# Nanobody variants against the FeS assembly protein IscX

The target, IscX: MMCKALDGNIPYNNSKKHYTSSRIKLSKGRPDMGLRWTDTIDIAIELSEAHPDVDPQWVRFTDMHAWICALPEFSDDPTKSTEGLLEAIQMAWIDEAN

The starting nanobody, numbered sequentially along its chain: EVQLVESGGRLVRTGGSLRLSCAASGFTSSTYIMGWFRQAPGKEREVVAAIIVGVDKPWHADFVKGRFTISRDNAKNTVYLQMNSLKPEDTAVYYCAAISGLGGVDSGITMYWGQGTQVTVSS

Structure prediction before any mutation:
Amino acid sequence: MMCKALDGNIPYNNSKKHYTSSRIKLSKGRPDMGLRWTDTIDIAIELSEAHPDVDPQWVRFTDMHAWICALPEFSDDPTKSTEGLLEAIQMAWIDEAN
Amino acid sequence: EVQLVESGGRLVRTGGSLRLSCAASGFTSSTYIMGWFRQAPGKEREVVAAIIVGVDKPWHADFVKGRFTISRDNAKNTVYLQMNSLKPEDTAVYYCAAISGLGGVDSGITMYWGQGTQVTVSS
């Protein structure tokens, strides 16, 4: 049994949110610098660039946690992650790698 | 087995300096996080500083920036907390901690704790 994602379900996107913040943030000046745990999409982008040979579907959360904290721009408390945040980051990373 | 052994806690005067050490053993991962937490009487345990082993990237809580510095000695697998300009409110038990994965664990995140070392800052 394999047919998994039969429904290539492309949901209705509120396109106003996603790409505006991501791209402008990189080109704009100096807001508060540093990634926090809640910046899940931006973290996933950094992970895909820092670890291009890693398949995020098979990543261990302990490895991903350490790699997130090691990102140069990451400045949040390394001990405050949650499983839900790590799952969100993994899902965003999978999307970015495709 | 992961083991963390702290040392260096003692009585010091306000304005003094102290260095805490934490020797780690039993880790098999190349990248993990070590840090220092503290707990004063009647208060919750709070993070003081952390370092990402492997890249040796430090992080410090705002209330200790400029006064405390975390560092690591690669050759000894030992993490240090240099504490300068000590104040009475720094009085606490200081705990070494590590965050590392256990093989086969569902969430993959586990914290390991040392026994703690007492730091007392007198006026």

Every structure here was predicted and every outcome came from comparing computed interfaces, so nothing was measured.

## 1. Lys57Gly, Ser100Asn, Ser107Asn

The first variant combined Lys57Gly in CDR2 with Ser100Asn and Ser107Asn in CDR3, and it ranked far below the starting design. Lys57 had hydrogen-bonded to the target backbone at Cys69, Leu71 and Phe74, where a helix runs into a loop, while the serines had only grazed IscX. The variant could not be placed reliably. Losing the lysine's amino group was the likeliest cause, although the changes were not separated.

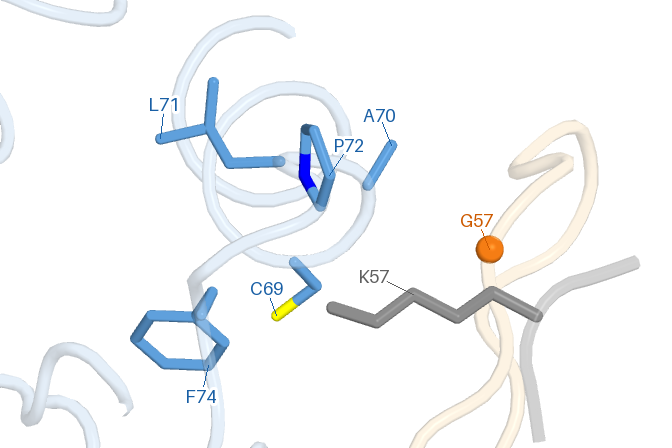
Lys57Gly, with the old residue in gray, the new in orange and target residues, including Cys69, Leu71 and Phe74, in blue. Dashes in these pictures mark polar contacts in a single prediction; the text follows the consensus of the predictions, so the two can differ.

## 2. Ile33Asn, Trp59Ala, Ile109Leu

With Ile33Asn, Trp59Ala and Ile109Leu, one change in each CDR, predicted affinity decreased steeply. Ile33 and Trp59 had both rested on the target's Pro78, and Ile109 on its Thr62, His65 and Leu86. No trustworthy complex emerged, perhaps because a polar amide and a lone methyl group left the proline poorly covered.

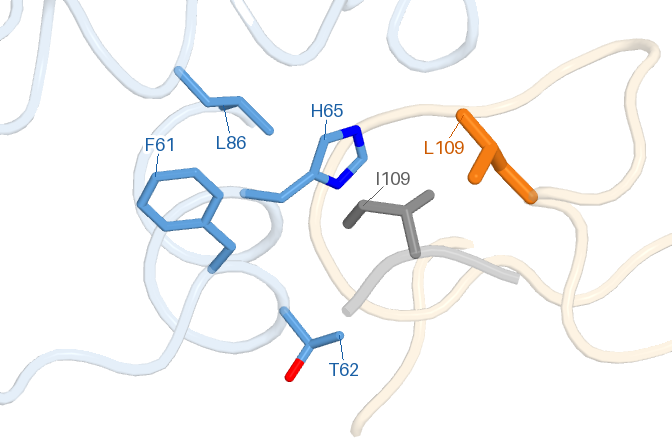
Ile109Leu, overlaid beside target Thr62, His65 and Leu86.

## 3. Gly101Ala

Gly101Ala, in CDR3, left the ranking essentially unchanged. The added methyl group turned a glancing touch on the target's Thr62 into proper packing, so notice that an extra contact did not guarantee a gain. The starting design remained the current lead.

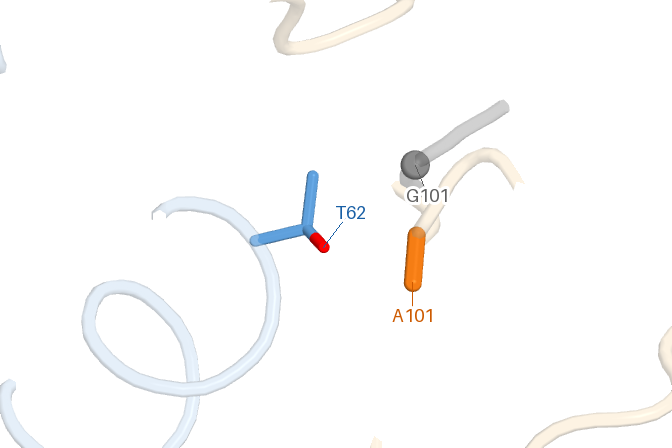
Gly101Ala next to target Thr62.

## 4. Lys57Tyr, Gly108Gln

Pairing Lys57Tyr with Gly108Gln sent the design far down the ranking, and its position on IscX became uncertain. Tyrosine probably could not reproduce the lysine's hydrogen bonds to the target backbone. Glutamine also added bulk where Gly108 had skimmed the target's Thr62, so either change could have contributed.

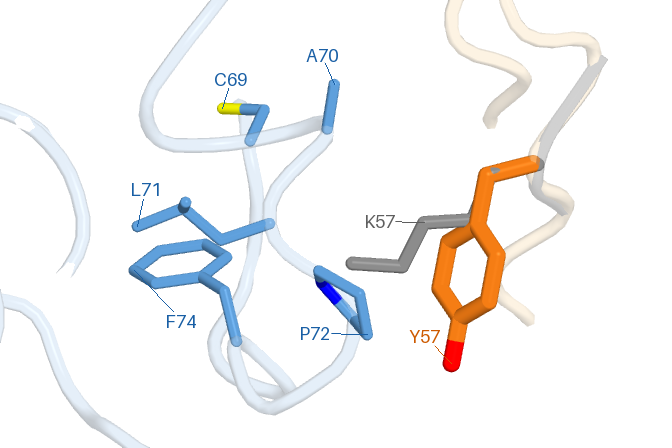
Lys57Tyr, overlaid beside target Cys69, Leu71 and Phe74.

## 5. Ala50Gly, Ser100Arg, Gly101Pro

Next came Ala50Gly, Ser100Arg and Gly101Pro, with a large decrease in predicted affinity. Glycine removed the CDR2 methyl group that had met the target's Pro78. In CDR3, a long charged side chain and a rigid ring replaced small residues near the target's Thr62. Lost packing and a distorted loop were both plausible, but there was no dependable structure to decide between them.

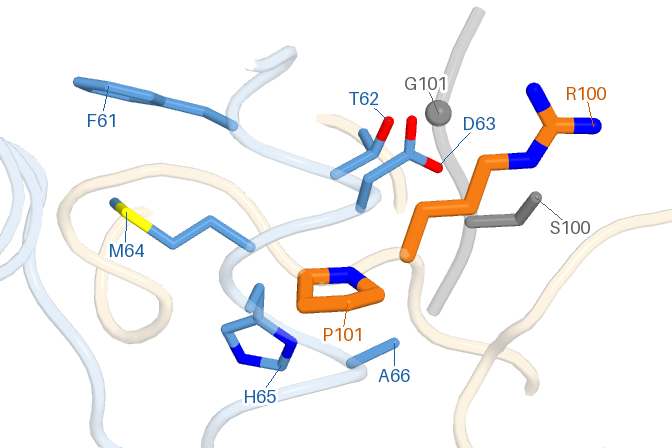
Gly101Pro and Ser100Arg, overlaid along target Phe61 to Ala66.

## 6. Leu102Asp

The single CDR3 change Leu102Asp ranked higher and became the current lead. Neither leucine nor aspartate made a lasting contact with IscX. Elsewhere, the binder's Ile33 gained packing against the target's His65, but the contacts did not reveal how a change at 102 helped.

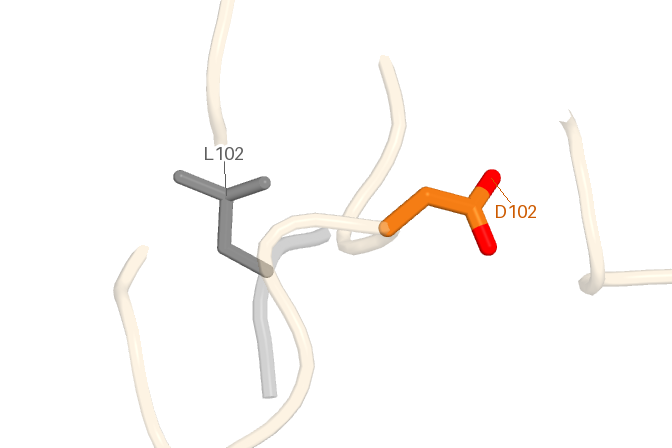
Leu102Asp in an overlay, with no target residue near enough to draw.

## 7. Ile33Glu

When Ile33Glu was introduced into CDR1, predicted affinity decreased sharply. The isoleucine had lain against the target's His65, Cys69 and Pro78, bridging helix and loop, and the glutamate variant found no convincing fit. Here one change was responsible. It likely forced a charge into a site suited to hydrocarbon, close to an already acidic target loop.

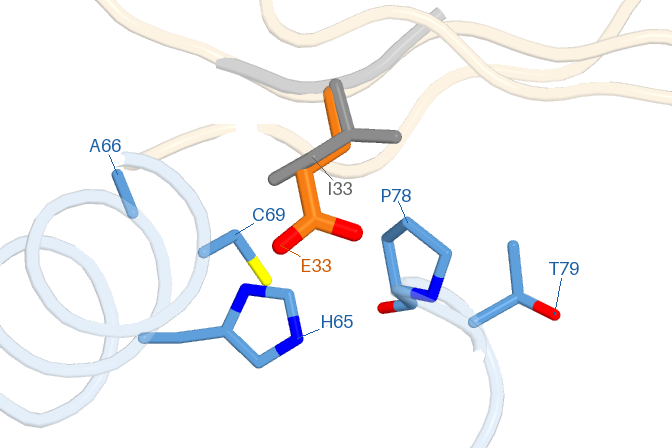
Ile33Glu, overlaid among target His65, Cys69 and Pro78.

## 8. Ile109Leu

On its own, Ile109Leu ranked about level with the current lead and was not kept. Leucine covered the target's Thr62 and His65 as its isomer had. The binder's Ile99 lost its packing on that histidine, and the Gly101 backbone lost a hydrogen bond to the target's Arg60, with no evident net cost.

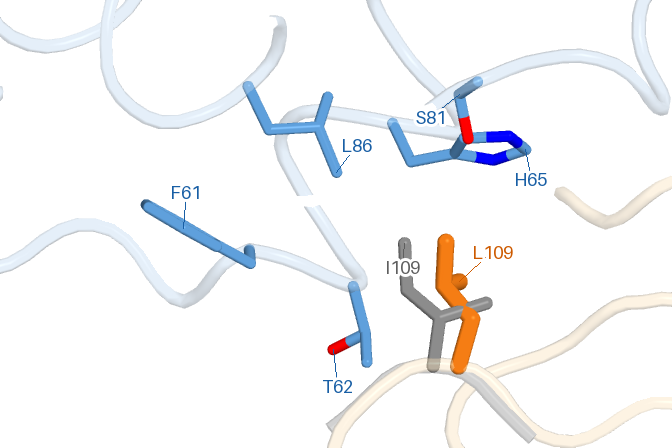
Ile109Leu with target Phe61, Thr62, His65 and Leu86.

## 9. Ile52Met, Lys57Trp, Ser107Thr

A variant carrying Ile52Met, Lys57Trp and Ser107Thr ranked much lower. Ile52, in CDR2, had sat against the target's Cys69, Ala70 and Pro78, beside the backbone held by Lys57, whereas Ser107 had no stable partner. The new complex was too uncertain to read. Tryptophan may have given up the lysine's hydrogen bonds and, together with methionine, crowded the end of the helix.

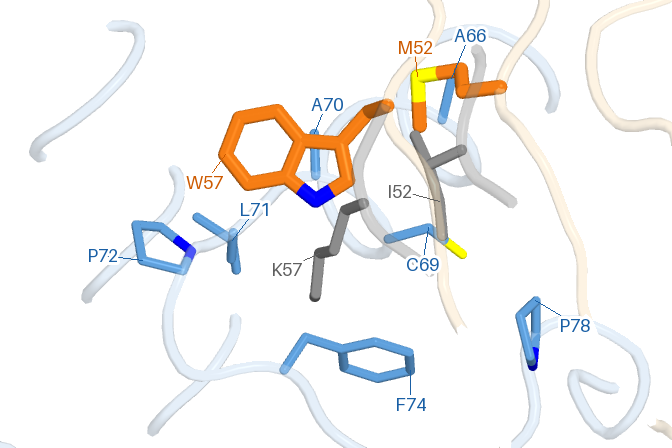
Ile52Met and Lys57Trp near target Cys69, Ala70, Phe74 and Pro78.

## 10. Thr31Phe, Trp59His, Ile109Val

Thr31Phe, Trp59His and Ile109Val together decreased predicted affinity greatly, leaving no credible arrangement. Thr31 had touched the target's Ala66, and Ile109 its Thr62 and His65. Trp59 had stretched along target Asp76, Asp77 and Pro78 while hydrogen-bonding to the Ser75 backbone. Histidine's smaller ring may have covered too little of that loop, though the bulkier phenylalanine or shorter valine could also have mattered.

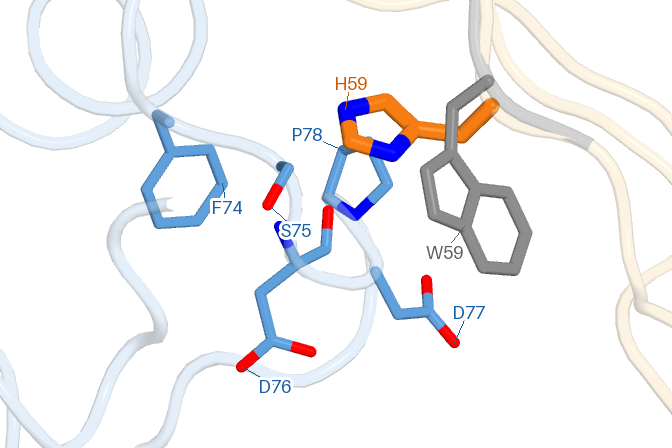
Trp59His, overlaid along target Phe74 to Pro78.

## 11. Thr31Lys, Ser100Thr, Val105Gln

After Thr31Lys, Ser100Thr and Val105Gln, the design ranked lower. Residue 31 shifted from the target's Ala66 to its Trp67, and the CDR3 residues lost their faint touches on target Thr62 and Arg60. Unchanged binder residues let go too: Ile33 of the target's His65, Ile52 of its Pro78 and Gly101 of its Arg60. That pattern suggested a general loosening of the interface.

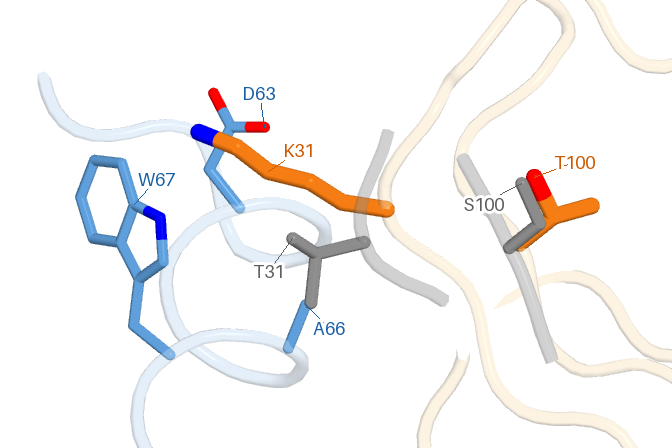
Thr31Lys and Ser100Thr with target Asp63, Ala66 and Trp67.

## 12. Trp59Lys, Ser100His

The combination of Trp59Lys and Ser100His ranked far lower. You might have expected lysine to suit the target's Asp76 and Asp77, yet no reliable complex was predicted. A flexible charged chain was probably a poor substitute for a broad ring, although histidine, replacing a serine near the target's Thr62, may have shared the blame.

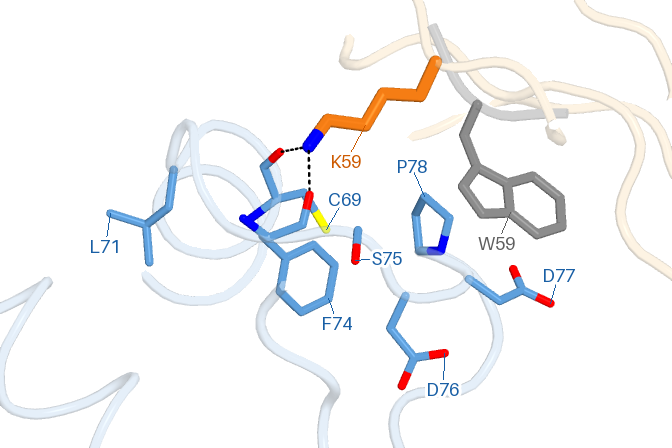
Trp59Lys beside target Ser75, Asp76, Asp77 and Pro78.

## 13. Ile33Gln, Ile99His, Gly104Ser

Ile33Gln, Ile99His and Gly104Ser brought a heavy decrease in predicted affinity. Gly104 had no persistent contact, but both isoleucines had leaned on the target's His65, with Ile99 of CDR3 also reaching its Thr79. The variant's placement was unresolved. As with glutamate at 33, a reasonable inference was that this patch disfavored polar replacements.

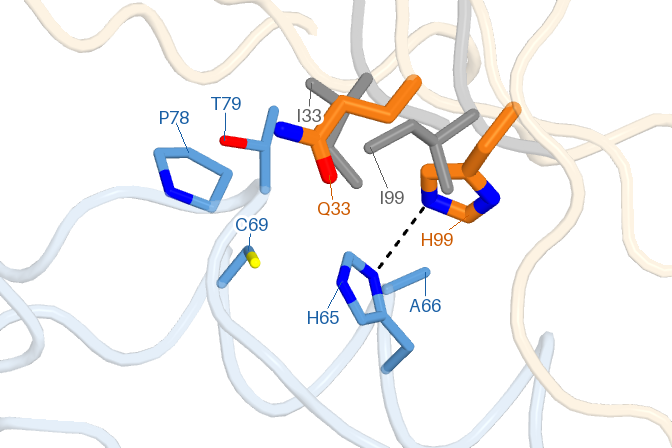
Ile33Gln and Ile99His among target His65, Cys69, Pro78 and Thr79.

## 14. Val55Thr

With Val55Thr alone, in CDR2, predicted affinity decreased. Valine had nestled against the target's Ala70, whereas threonine hardly reached it. The two side chains have nearly the same shape, so the likely cost was trading a methyl for a hydroxyl opposite a side chain that cannot hydrogen-bond.

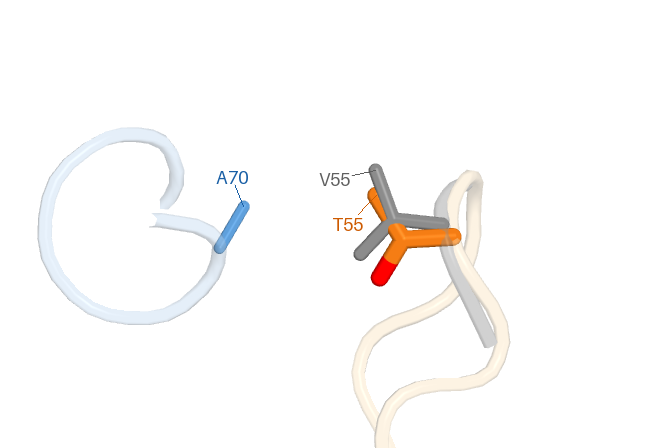
Val55Thr in an overlay with target Ala70.

## 15. Thr31Asn, Ile52Val, Ile109Leu

Thr31Asn, Ile52Val and Ile109Leu increased predicted affinity, and all three passed into the current lead. Residue 31 exchanged packing on the target's Ala66 for a hydrogen bond to its Asp63, a natural pairing of amide and carboxylate. Val52 kept target Cys69 and Ala70 but lost Pro78, Leu109 kept target Thr62 and His65, and the binder's Gly101 lost its bond to target Arg60. Since Ile109Leu alone had been neutral, the new hydrogen bond was an attractive explanation, though no variant isolated it.

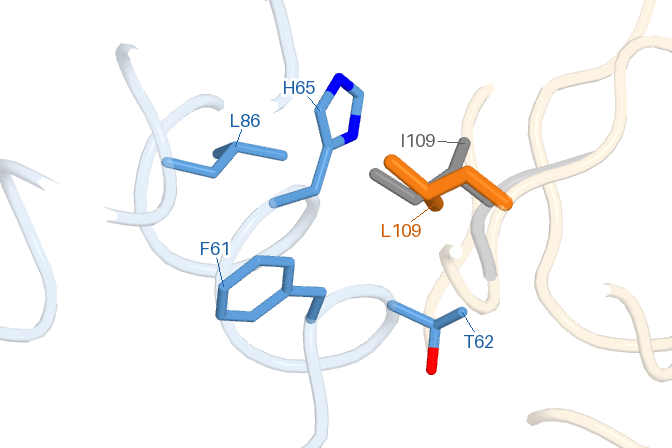
Ile109Leu near target Thr62, His65 and Leu86.

## 16. Asp102Ala, Ser107Asn

Two CDR3 changes, Asp102Ala and Ser107Asn, lifted the ranking and were carried forward. Position 102 still had no regular partner. Where Ser107 had just brushed the target's Phe61, asparagine settled against its Arg60 and Phe61 and hydrogen-bonded to the Phe61 backbone. The amide's longer reach may have supplied the gain, but remember that position 102 had mattered before without a direct contact.

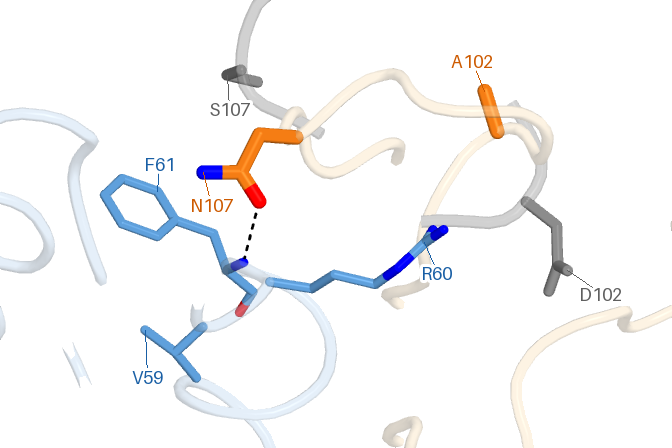
Ser107Asn and Asp102Ala in an overlay with target Val59, Arg60 and Phe61.

## 17. Gly54Ser, Ile99Leu, Ser100Gly

The variant with Gly54Ser, Ile99Leu and Ser100Gly ranked higher and took over as the current lead. Ser54 made a light touch on the target's Ala70, Leu99 preserved the packing on its His65 and Thr79, and Gly100 stayed at the fringe of its Thr62.

Elsewhere, Asn31 gained packing on target Ala66, and Ile33 on target Pro78. Lys57 slipped off target Ala70, while Trp59 and Asn107 lost hydrogen bonds to the target backbone at Asp76 and Phe61, respectively. This mixed exchange did not clearly explain the improvement.

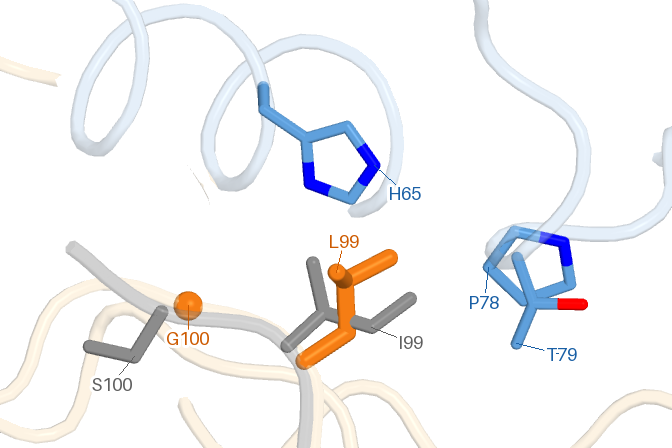
Ile99Leu and Ser100Gly with target His65, Pro78 and Thr79.

## 18. Trp59Leu

Trp59Leu, by itself, ranked far below the current lead. Leucine touched the target's Ser75 and Pro78 but gave up the packing on its Asp76 and Asp77 and the hydrogen bond to its Ser75 backbone. The binder's Ile33 also left target His65, and a new contact from Met111 to target Thr79 did not compensate. Hydrophobicity alone was apparently insufficient: this loop seemed to need tryptophan's flat surface and hydrogen-bond donor.

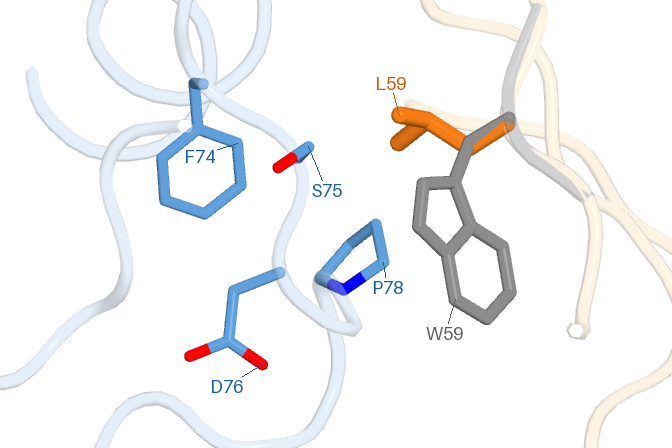
Trp59Leu in an overlay with target Ser75, Asp76 and Pro78.

## 19. Asn31His, Trp59Val, Leu99Asn

With Asn31His, Trp59Val and Leu99Asn, predicted affinity decreased by a wide margin, and the binder had no well-defined position. The changes removed the amide bonded to the target's Asp63, the ring along its loop, and the hydrocarbon on its His65 and Thr79. Given the Trp59Leu result, losing tryptophan may have been enough.

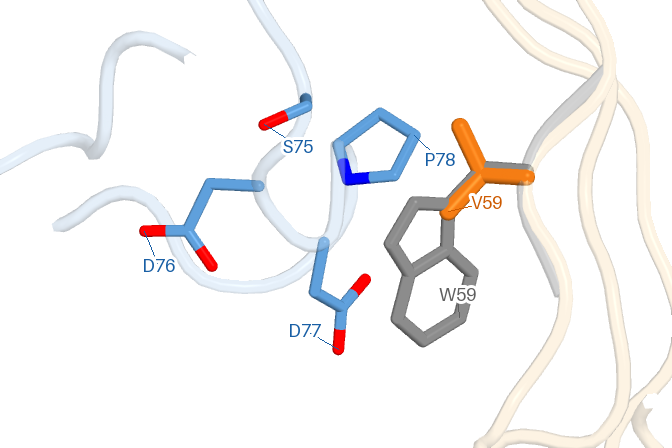
Trp59Val, overlaid along target Ser75 to Pro78.

## What IscX wants from a binder

The best design was variant 17, which ranked far above the start and had a confidently predicted interface. It carried Thr31Asn, Ile52Val, Gly54Ser, Ile99Leu, Ser100Gly, Leu102Ala, Ser107Asn and Ile109Leu.

Its sequence: EVQLVESGGRLVRTGGSLRLSCAASGFTSSNYIMGWFRQAPGKEREVVAAIVVSVDKPWHADFVKGRFTISRDNAKNTVYLQMNSLKPEDTAVYYCAALGGAGGVDNGLTMYWGQGTQVTVSS

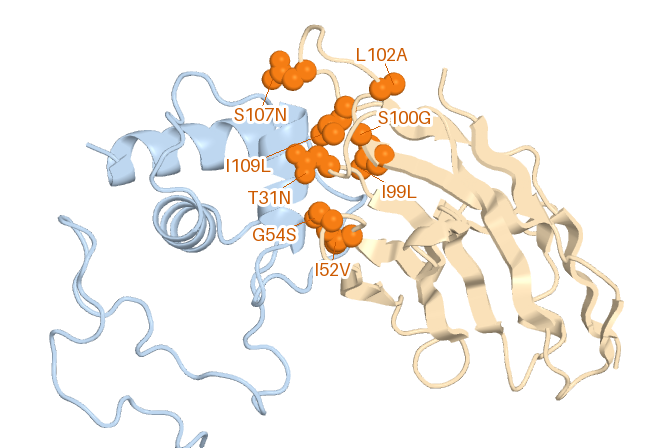
The whole final complex, with the target in pale blue, the binder in pale orange and side chains that differ from the start as orange spheres.

So what should you take away? The predictions favored a nonpolar center spanning the target's helix and the loop after it. The clearest evidence was for Trp59 along target Ser75 to Pro78, Ile33 against target His65, Cys69 and Pro78, and Val55 on target Ala70. The binder's Ala50 and framework Phe37 completed that surface, along with branched aliphatic side chains at 52, 99 and 109, where conservative swaps were tolerated.

Around that center, the predictions favored Lys57 for bonding to the target backbone, Asn31 facing target Asp63 and Asn107 beside target Arg60, although these positions were only ever changed alongside others. They argued against putting charged or polar groups on the nonpolar patch, against replacing Lys57 and, most consistently, against giving up Trp59.